# Reviewing nanobody designs against a Streptomyces helix-turn-helix protein

The target was a helix-turn-helix domain-containing protein from an unclassified Streptomyces, and the sequence used may be only one domain of it.

Target sequence: MPQHVPPGHLDAEQTATLLGITRGNLRILVHRGHLTASGGTDRHPHYRLEDVKALHRERAARSGHADKPERPSASSLDAQVSTV

The site combined a helical surface, the loops beside it and a strand near the target's C-terminus. The binder was a 125-residue nanobody, numbered sequentially here rather than by an antibody scheme.

Starting binder: EVQLVESGGGLVQPGGSLRLSCAASGFTVRNGQLAWFRQAPGKEREGVSGIIIALDVIYYADSVKGRFTISSDNAKNTVYLQMNSLRPEDTAVYYCARVTIPLRRALKYGEADYWGKGTLVTVSS

Predicted structure:
Amino acid sequence: MPQHVPPGHLDAEQTATLLGITRGNLRILVHRGHLTASGGTDRHPHYRLEDVKALHRERAARSGHADKPERPSASSLDAQVSTV
Amino acid sequence: EVQLVESGGGLVQPGGSLRLSCAASGFTVRNGQLAWFRQAPGKEREGVSGIIIALDVIYYADSVKGRFTISSDNAKNTVYLQMNSLRPEDTAVYYCARVTIPLRRALKYGEADYWGKGTLVTVSS
Repeated sequence: MPQHVPPGHLDAEQTATLLGITRGNLRILVHRGHLTASGGTDRHPHYRLEDVKALHRERAARSGHADKPERPSASSLDAQVSTV
Repeated sequence: EVQLVESGGGLVQPGGSLRLSCAASGFTVRNGQLAWFRQAPGKEREGVSGIIIALDVIYYADSVKGRFTISSDNAKNTVYLQMNSLRPEDTAVYYCARVTIPLRRALKYGEADYWGKGTLVTVSS
């Protein structure tokens, strides 16, 4: 029986998709300590939803200038991050 | 196969309202990043609103904030754009799209990996 990802957690594929990055980029972020697995195995890690939300918020705030996601412009958007 | 089908466009008077729907298939909207874009004749396509349902993240363009509301119905695998207080400058073809890069960047640059065919919204007296 495959174990589903626990409630309130995400697998690596879900995490990468929701952050808009590749699985490879996710592994780099984890290696650098920006996100820590909450469970699972080395090949099938799980991440807490709240940690992924926090990482998203951090990345959205620190985006680079040339290609940064951007709230204040004619086509700009307000960033909204709320709890689950 | 990923498909996105918009509906709900039409002709409406200034100050009126419309609700656009985007029915998705080939993926689960809760597990993705979804966005609405629009393109008026002779203009560049622009981001309108985006949502990352699982993270409770929503973006709006400044020009529509307070008038438009993005939402979803996960059971129907559908995303909505409620458009209130419509103005003639909201006239455009509206597209639903799935995004695989950071959502805010996609909205800023008008980029997505899957697009619907669009639905026309005309706001005119």

All structures and binding effects below, however plausible, were computed rather than measured.

At the start, the binder's CDR2 lay against the target's Leu18, Lys53 and His56 and ran alongside target residues Leu77 to Gln80. Leu107 of CDR3 also touched target Leu77. Mutations always refer to the binder, and each was made on the best design so far, called the working design.

## Ile52Asn

Ile52, in CDR2, rested against the target's Leu18 and His56. Compared with the working design, the binder carrying Ile52Asn showed a large predicted loss of affinity. No reliable complex emerged, and the mutation was dropped. A polar amide was probably a poor substitute for a branched hydrocarbon beside the target's leucine.

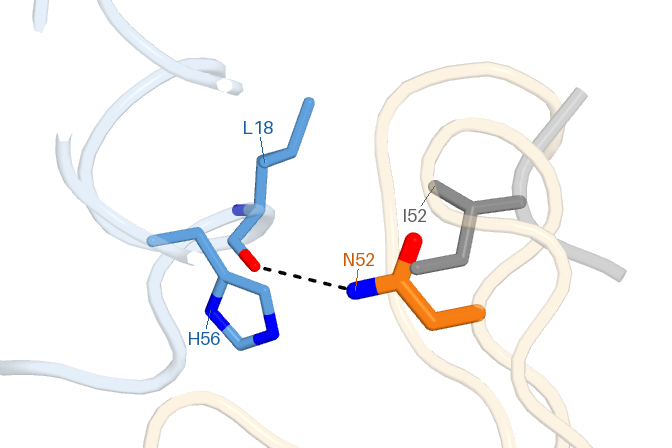
Ile52Asn is shown by target Leu18 and His56, with the old side chain gray, the new one orange and target residues blue. In every panel, a dashed line is a polar contact in that particular model; the discussion ignores those that don't recur across predictions.

## Asp56Tyr/Ile58Ala

In CDR2, Asp56 formed a salt bridge with target Lys53, and Ile58 made a backbone-to-backbone hydrogen bond with target Gln80. Predicted binding after Asp56Tyr/Ile58Ala was much weaker, with no dependable pose. Tyrosine cannot form that salt bridge, whereas alanine retains the backbone groups, so lost charge was a plausible cause, though it was not isolated.

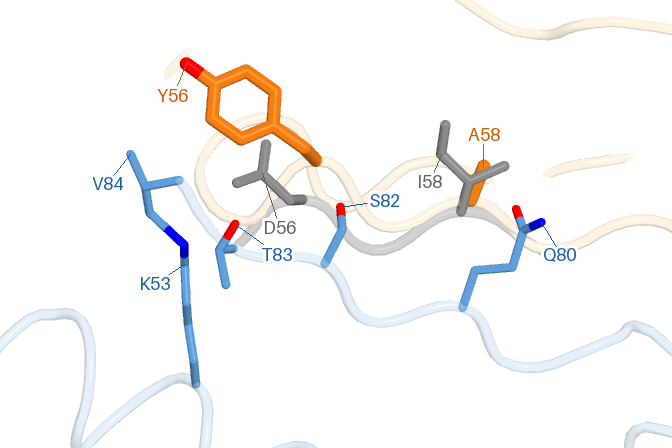
Asp56Tyr/Ile58Ala is laid onto the earlier pose near target Lys53, Gln80 and Ser82.

## Ala54Met/Thr100Leu

Ala54 of CDR2 sat against target Leu18, while Thr100 of CDR3 only grazed target Gly20 and Ile21. On computed evidence, Ala54Met/Thr100Leu seemed to help binding, and it became the working design. The pose shifted, and Met54 reached target Leu10 as well as Leu18, while Leu100 stayed peripheral. Wider hydrophobic coverage may explain the gain, but neither mutation was tested alone.

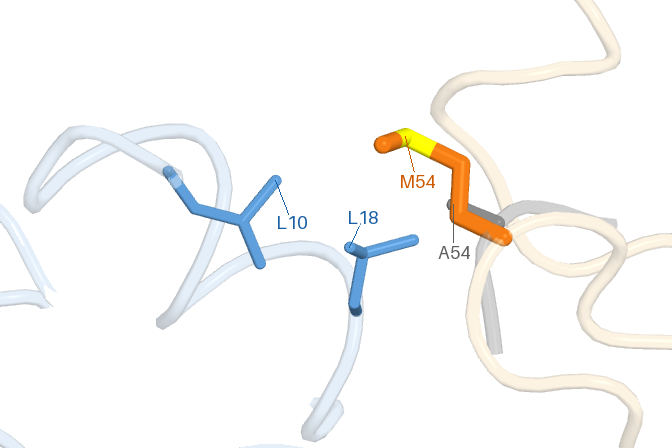
Ala54Met is shown beside target Leu10 and Leu18.

## Pro102Tyr

Pro102, in CDR3, lightly touched the target's Leu19 and Gly20. In this model, Pro102Tyr appeared to leave the binder far worse at binding, and its placement became uncertain. Such slight contacts hardly explained the loss. Proline restricts the backbone and may have held the loop in shape, or tyrosine may have been too bulky.

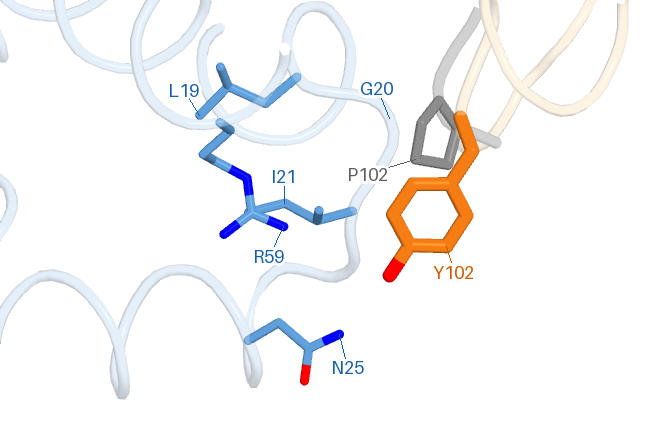
Pro102Tyr is overlaid on the earlier pose near target Leu19, Gly20 and Ile21.

## Arg30Ala/Asn31Gly/Arg104Gly

In CDR1, Arg30 brushed target Leu18, and Asn31 brushed target Gln14, Thr17 and Leu18. Arg104 of CDR3 hydrogen-bonded to the backbone of target Ala60. Against the working design, the triple mutant showed a steep predicted drop in affinity and could not be placed reliably. Removing three side chains while adding flexible glycines may have loosened both loops.

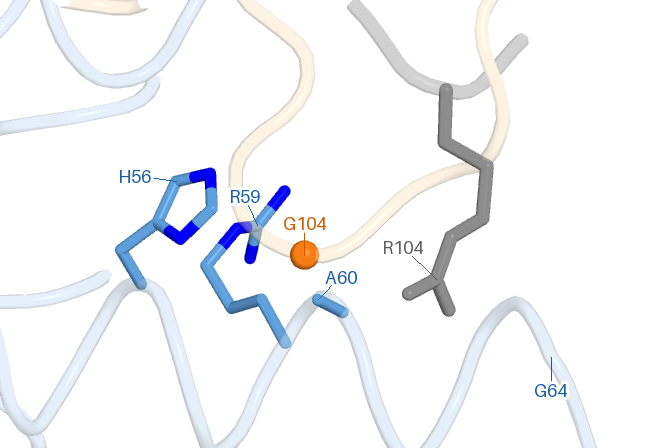
Arg104Gly is laid onto the earlier pose by target His56, Arg59 and Ala60.

## Leu55Pro/Asp56Trp/Ile101Phe

Leu55 of CDR2 lay against target Leu18, Lys53 and His56, and Asp56 paired with Lys53. Ile101 of CDR3 skimmed target Gly20. Modelled binding after these mutations was far weaker, with no trustworthy complex. Proline could have distorted CDR2 while tryptophan removed its salt bridge, and the phenylalanine's share was unknown.

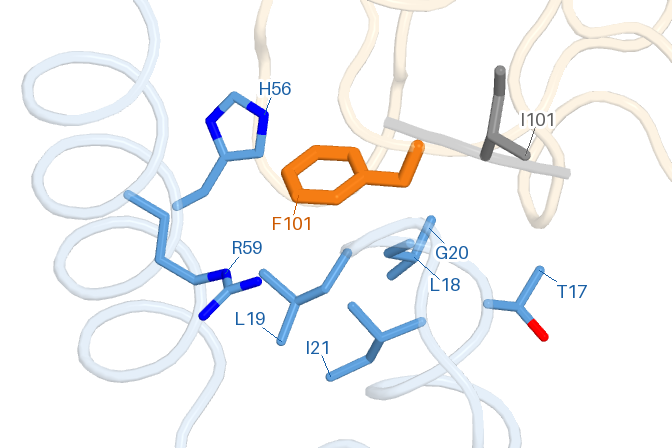
Ile101Phe is superposed on the earlier pose near target Leu18, Leu19 and Gly20.

## Gly32Asp/Ile52Pro/Arg104Ile

Gly32 of CDR1 made marginal contact with target Leu18. Ile52 leaned on target Leu18 and His56, and Arg104 bonded to the target's Ala60 backbone. The prediction suggested that this combination hurt binding badly, and it gave no credible pose. Charge beside a leucine, a constrained CDR2 backbone and a lost hydrogen bond were all possible causes.

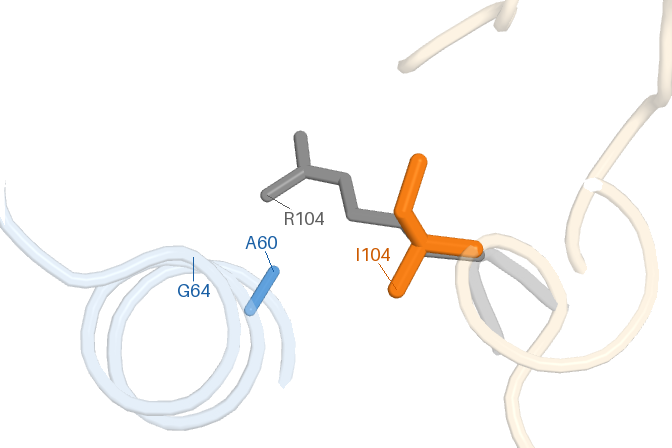
Arg104Ile is laid onto the earlier pose beside target Ala60 and Gly64.

## Arg104Tyr

Here Arg104, with its hydrogen bond to the target's Ala60 backbone, was changed alone. In the model, Arg104Tyr left the binder better at binding, and it was carried forward. In a shifted pose, Tyr104 lay against target Arg59, Ala60 and Ser63. A broad ring on this helix apparently outweighed the hydrogen bond, and removing a positive charge near Arg59 may also have helped.

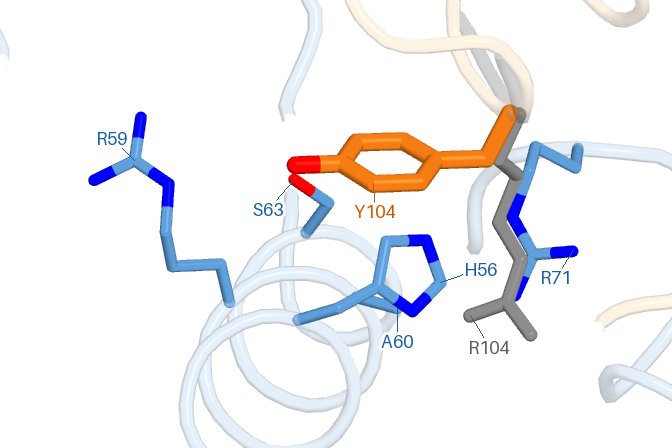
Arg104Tyr is shown near target Arg59, Ala60 and Ser63, with the old binder laid onto the new pose.

## Arg105Gly

Arg105, in CDR3, only glanced off target Arg71. Relative to the working design, the Arg105Gly binder showed a severe predicted loss of affinity, and no convincing pose was found. That faint contact did not account for the result. Glycine may instead have made the loop too flexible next to Tyr104.

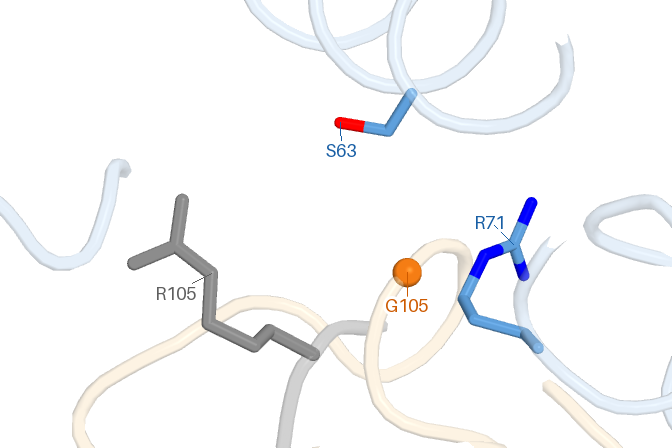
Arg105Gly is overlaid on the earlier pose near target Ser63 and Arg71.

## Met54Arg/Tyr104Glu

Met54 covered the target's Leu10 and Leu18, and Tyr104 covered its Arg59, Ala60 and Ser63. Binding after Met54Arg/Tyr104Glu was expected to be much weaker, with the complex left unresolved. Both mutations put charges where neutral side chains had packed, and any attraction between glutamate and target Arg59 was apparently insufficient.

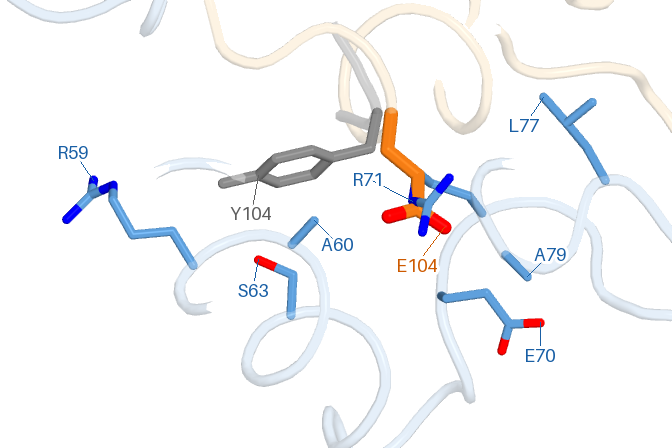
Tyr104Glu is laid onto the earlier pose by target Arg59, Ala60 and Ser63.

## Met54Leu/Pro102Gln/Leu107Trp

Met54 touched target Leu10 and Leu18, and Pro102 now sat against target Gly20. Leu107 had no consistent target contact at this stage. As computed, the three mutations seemed to harm binding greatly, leaving no reliable placement. Leucine preserved hydrophobic character at 54, so suspicion fell more on the lost proline or the bulky tryptophan, without proof for either.

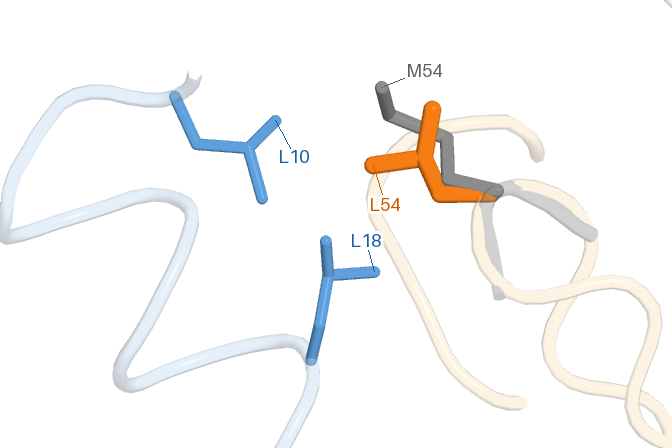
Met54Leu is superposed on the earlier pose beside target Leu10 and Leu18.

## Asn31Phe/Arg105Glu/Lys108Arg

Asn31 grazed target Gln14, Thr17 and Leu18, Arg105 grazed target Arg71, and Lys108 of CDR3 had no lasting target contact. In this model, the combination appeared to improve binding, and it became the working design.

The pose moved, and Arg108 hydrogen-bonded to the backbone of target Ser63. Phe31 kept the same light contacts, while Glu105 held none steadily. The new bond may have contributed, but no mutation could be credited separately. Tolerance of glutamate at 105 suggested that glycine's earlier cost involved loop shape more than lost positive charge.

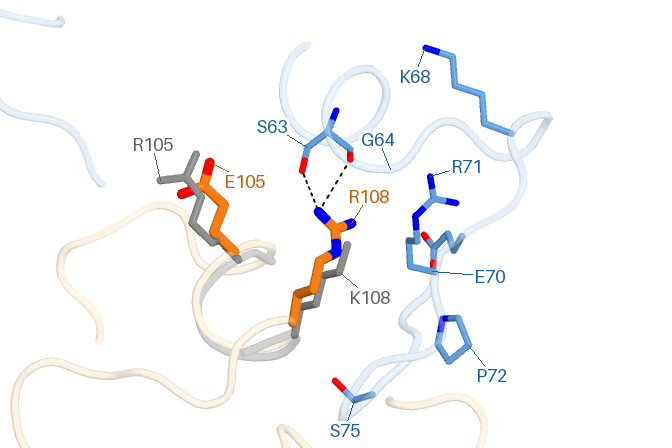
Lys108Arg and Arg105Glu are shown near target Ser63, Gly64 and Arg71.

## Phe31Leu/Ile51Leu/Leu55Pro

Phe31 skimmed target Gln14, Thr17 and Leu18, and Ile51 of CDR2 made no steady target contact. Leu55 nestled among target Leu18, Val52, Lys53 and His56. Compared with the working design, this binder showed a large computed loss of affinity and no dependable pose. Leu55Pro was the likeliest cause, since it disturbed a central contact, although it never appeared alone.

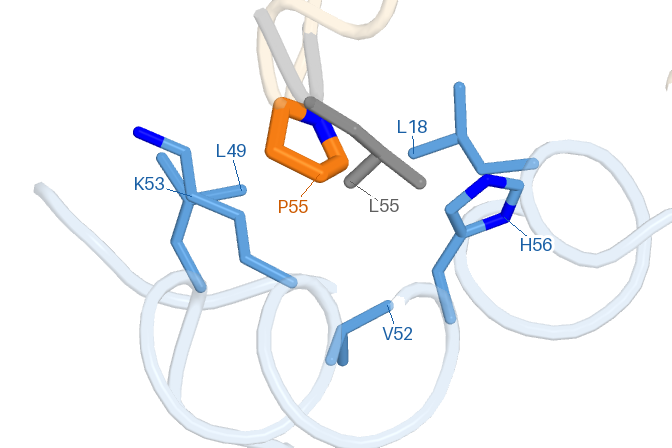
Leu55Pro is laid onto the earlier pose among target Leu18, Val52, Lys53 and His56.

## Leu34Val/Met54Ala/Tyr104Leu

Leu34 of CDR1 had no regular target contact. Met54 now lay against target Leu18 and Leu49, and Tyr104 against target His56, Arg59, Ala60 and Ser63. Predicted binding after these mutations was weaker, so they were not kept.

In the shifted pose, Ala54 retained only Leu18 and Leu104 only Ala60, while Val34 stayed out of contact. Binder Phe31 gained target Leu10 and Ile52 regained target His56, but binder Tyr59 lost His56 and Pro102 lost target Gly20. The smaller side chains at 54 and 104 probably covered too little surface.

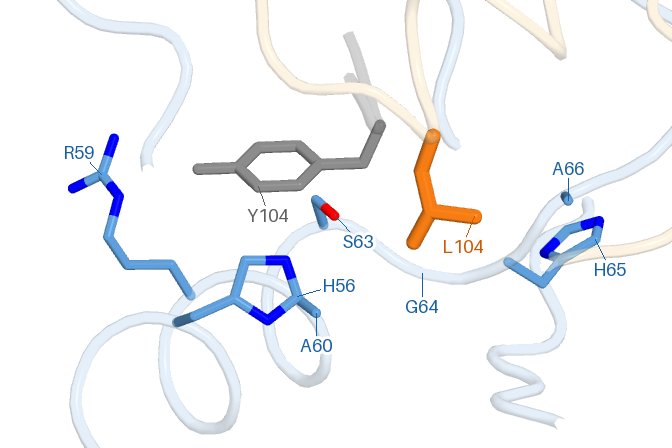
Tyr104Leu is shown beside target His56, Arg59, Ala60 and Ser63.

## Ile58Asn

By now, Ile58 only brushed the target's Gln80 and Ser82. In the prediction, Ile58Asn seemed roughly neutral for binding, and the working design stayed as it was. The pose shifted, and Asn58 formed a backbone-to-backbone hydrogen bond with target Ser82. Such bonds need no particular side chain, which may explain the tolerance.

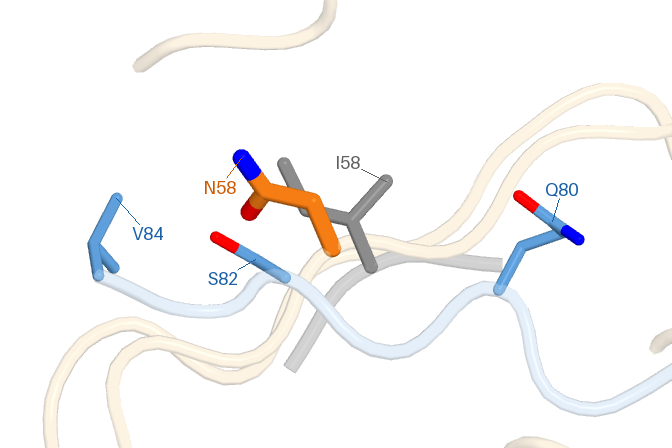
Ile58Asn is shown by target Gln80, Ser82 and Val84.

## Leu100Met

Leu100 sat at the fringe of the target's Gly20 and Ile21. In this model, Leu100Met left the binder about as good at binding as before, and it was not adopted. Despite a shift in pose, methionine made the same faint contacts. Exchanging similar hydrophobic residues at the rim probably mattered little.

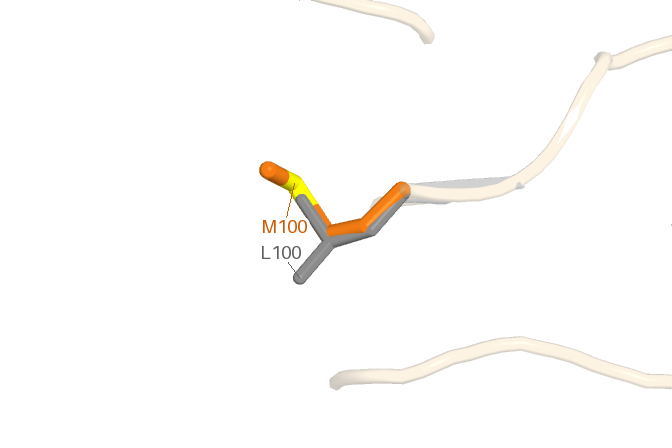
Leu100Met is shown with the old binder laid onto the new pose and no target residue close enough to draw.

## Gly32Ser/Ile52Lys/Pro102Gln

Gly32 grazed target Leu18, Ile52 pressed against it, and Pro102 rested on target Gly20. Against the working design, the triple mutant showed a sharp predicted fall in affinity, with no credible complex. Changes at 52 and 102 had each been costly alone, so a charge beside Leu18 and the loss of proline were both plausible causes.

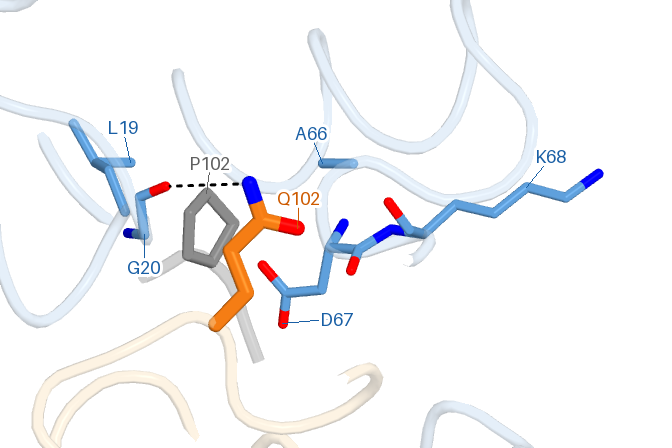
Pro102Gln is shown near target Leu19 and Gly20.

## The best design and what the target wants

The best design carried Asn31Phe/Ala54Met/Thr100Leu/Arg104Tyr/Arg105Glu/Lys108Arg. Its predicted binding was far better than the starting binder's, and its interface was modelled with confidence.

Final binder: EVQLVESGGGLVQPGGSLRLSCAASGFTVRFGQLAWFRQAPGKEREGVSGIIIMLDVIYYADSVKGRFTISSDNAKNTVYLQMNSLRPEDTAVYYCARVLIPLYEALRYGEADYWGKGTLVTVSS

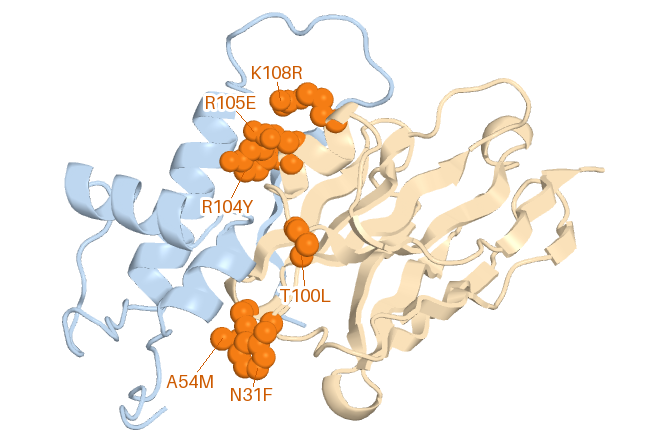
The whole final complex has the target in pale blue, the binder in pale orange and the side chains that differ from the start as orange spheres.

The predictions favored a hydrophobic CDR2 face, with Ile52, Met54 and Leu55 around target Leu18 and the methionine extending to target Leu49. Beside them, binder Asp56 paired with target Lys53, while binder Val57 and Tyr59 met target His56, the tyrosine adding a hydrogen bond.

In CDR3, they favored an aromatic ring at 104 along the target helix from His56 to Ser63, the only improvement traced to a single mutation. They also favored keeping Pro102 against target Gly20. Arg108 bonded to the target's Ser63 backbone, and Leu107 touched target Ser75 and Leu77, though neither contribution was isolated. Binder positions 58 and 100 tolerated asparagine and methionine, respectively. Framework Asp62 ended near the like-charged target Asp78, a possible liability that went untested.

The predictions argued against a polar residue at 52, replacement of Pro102 and glycine at 105. Less certainly, because the evidence came from combined mutations, they disfavored proline in CDR2, loss of the acid at 56, and small side chains, arginine at 54 or glutamate at 104 in place of the methionine and tyrosine.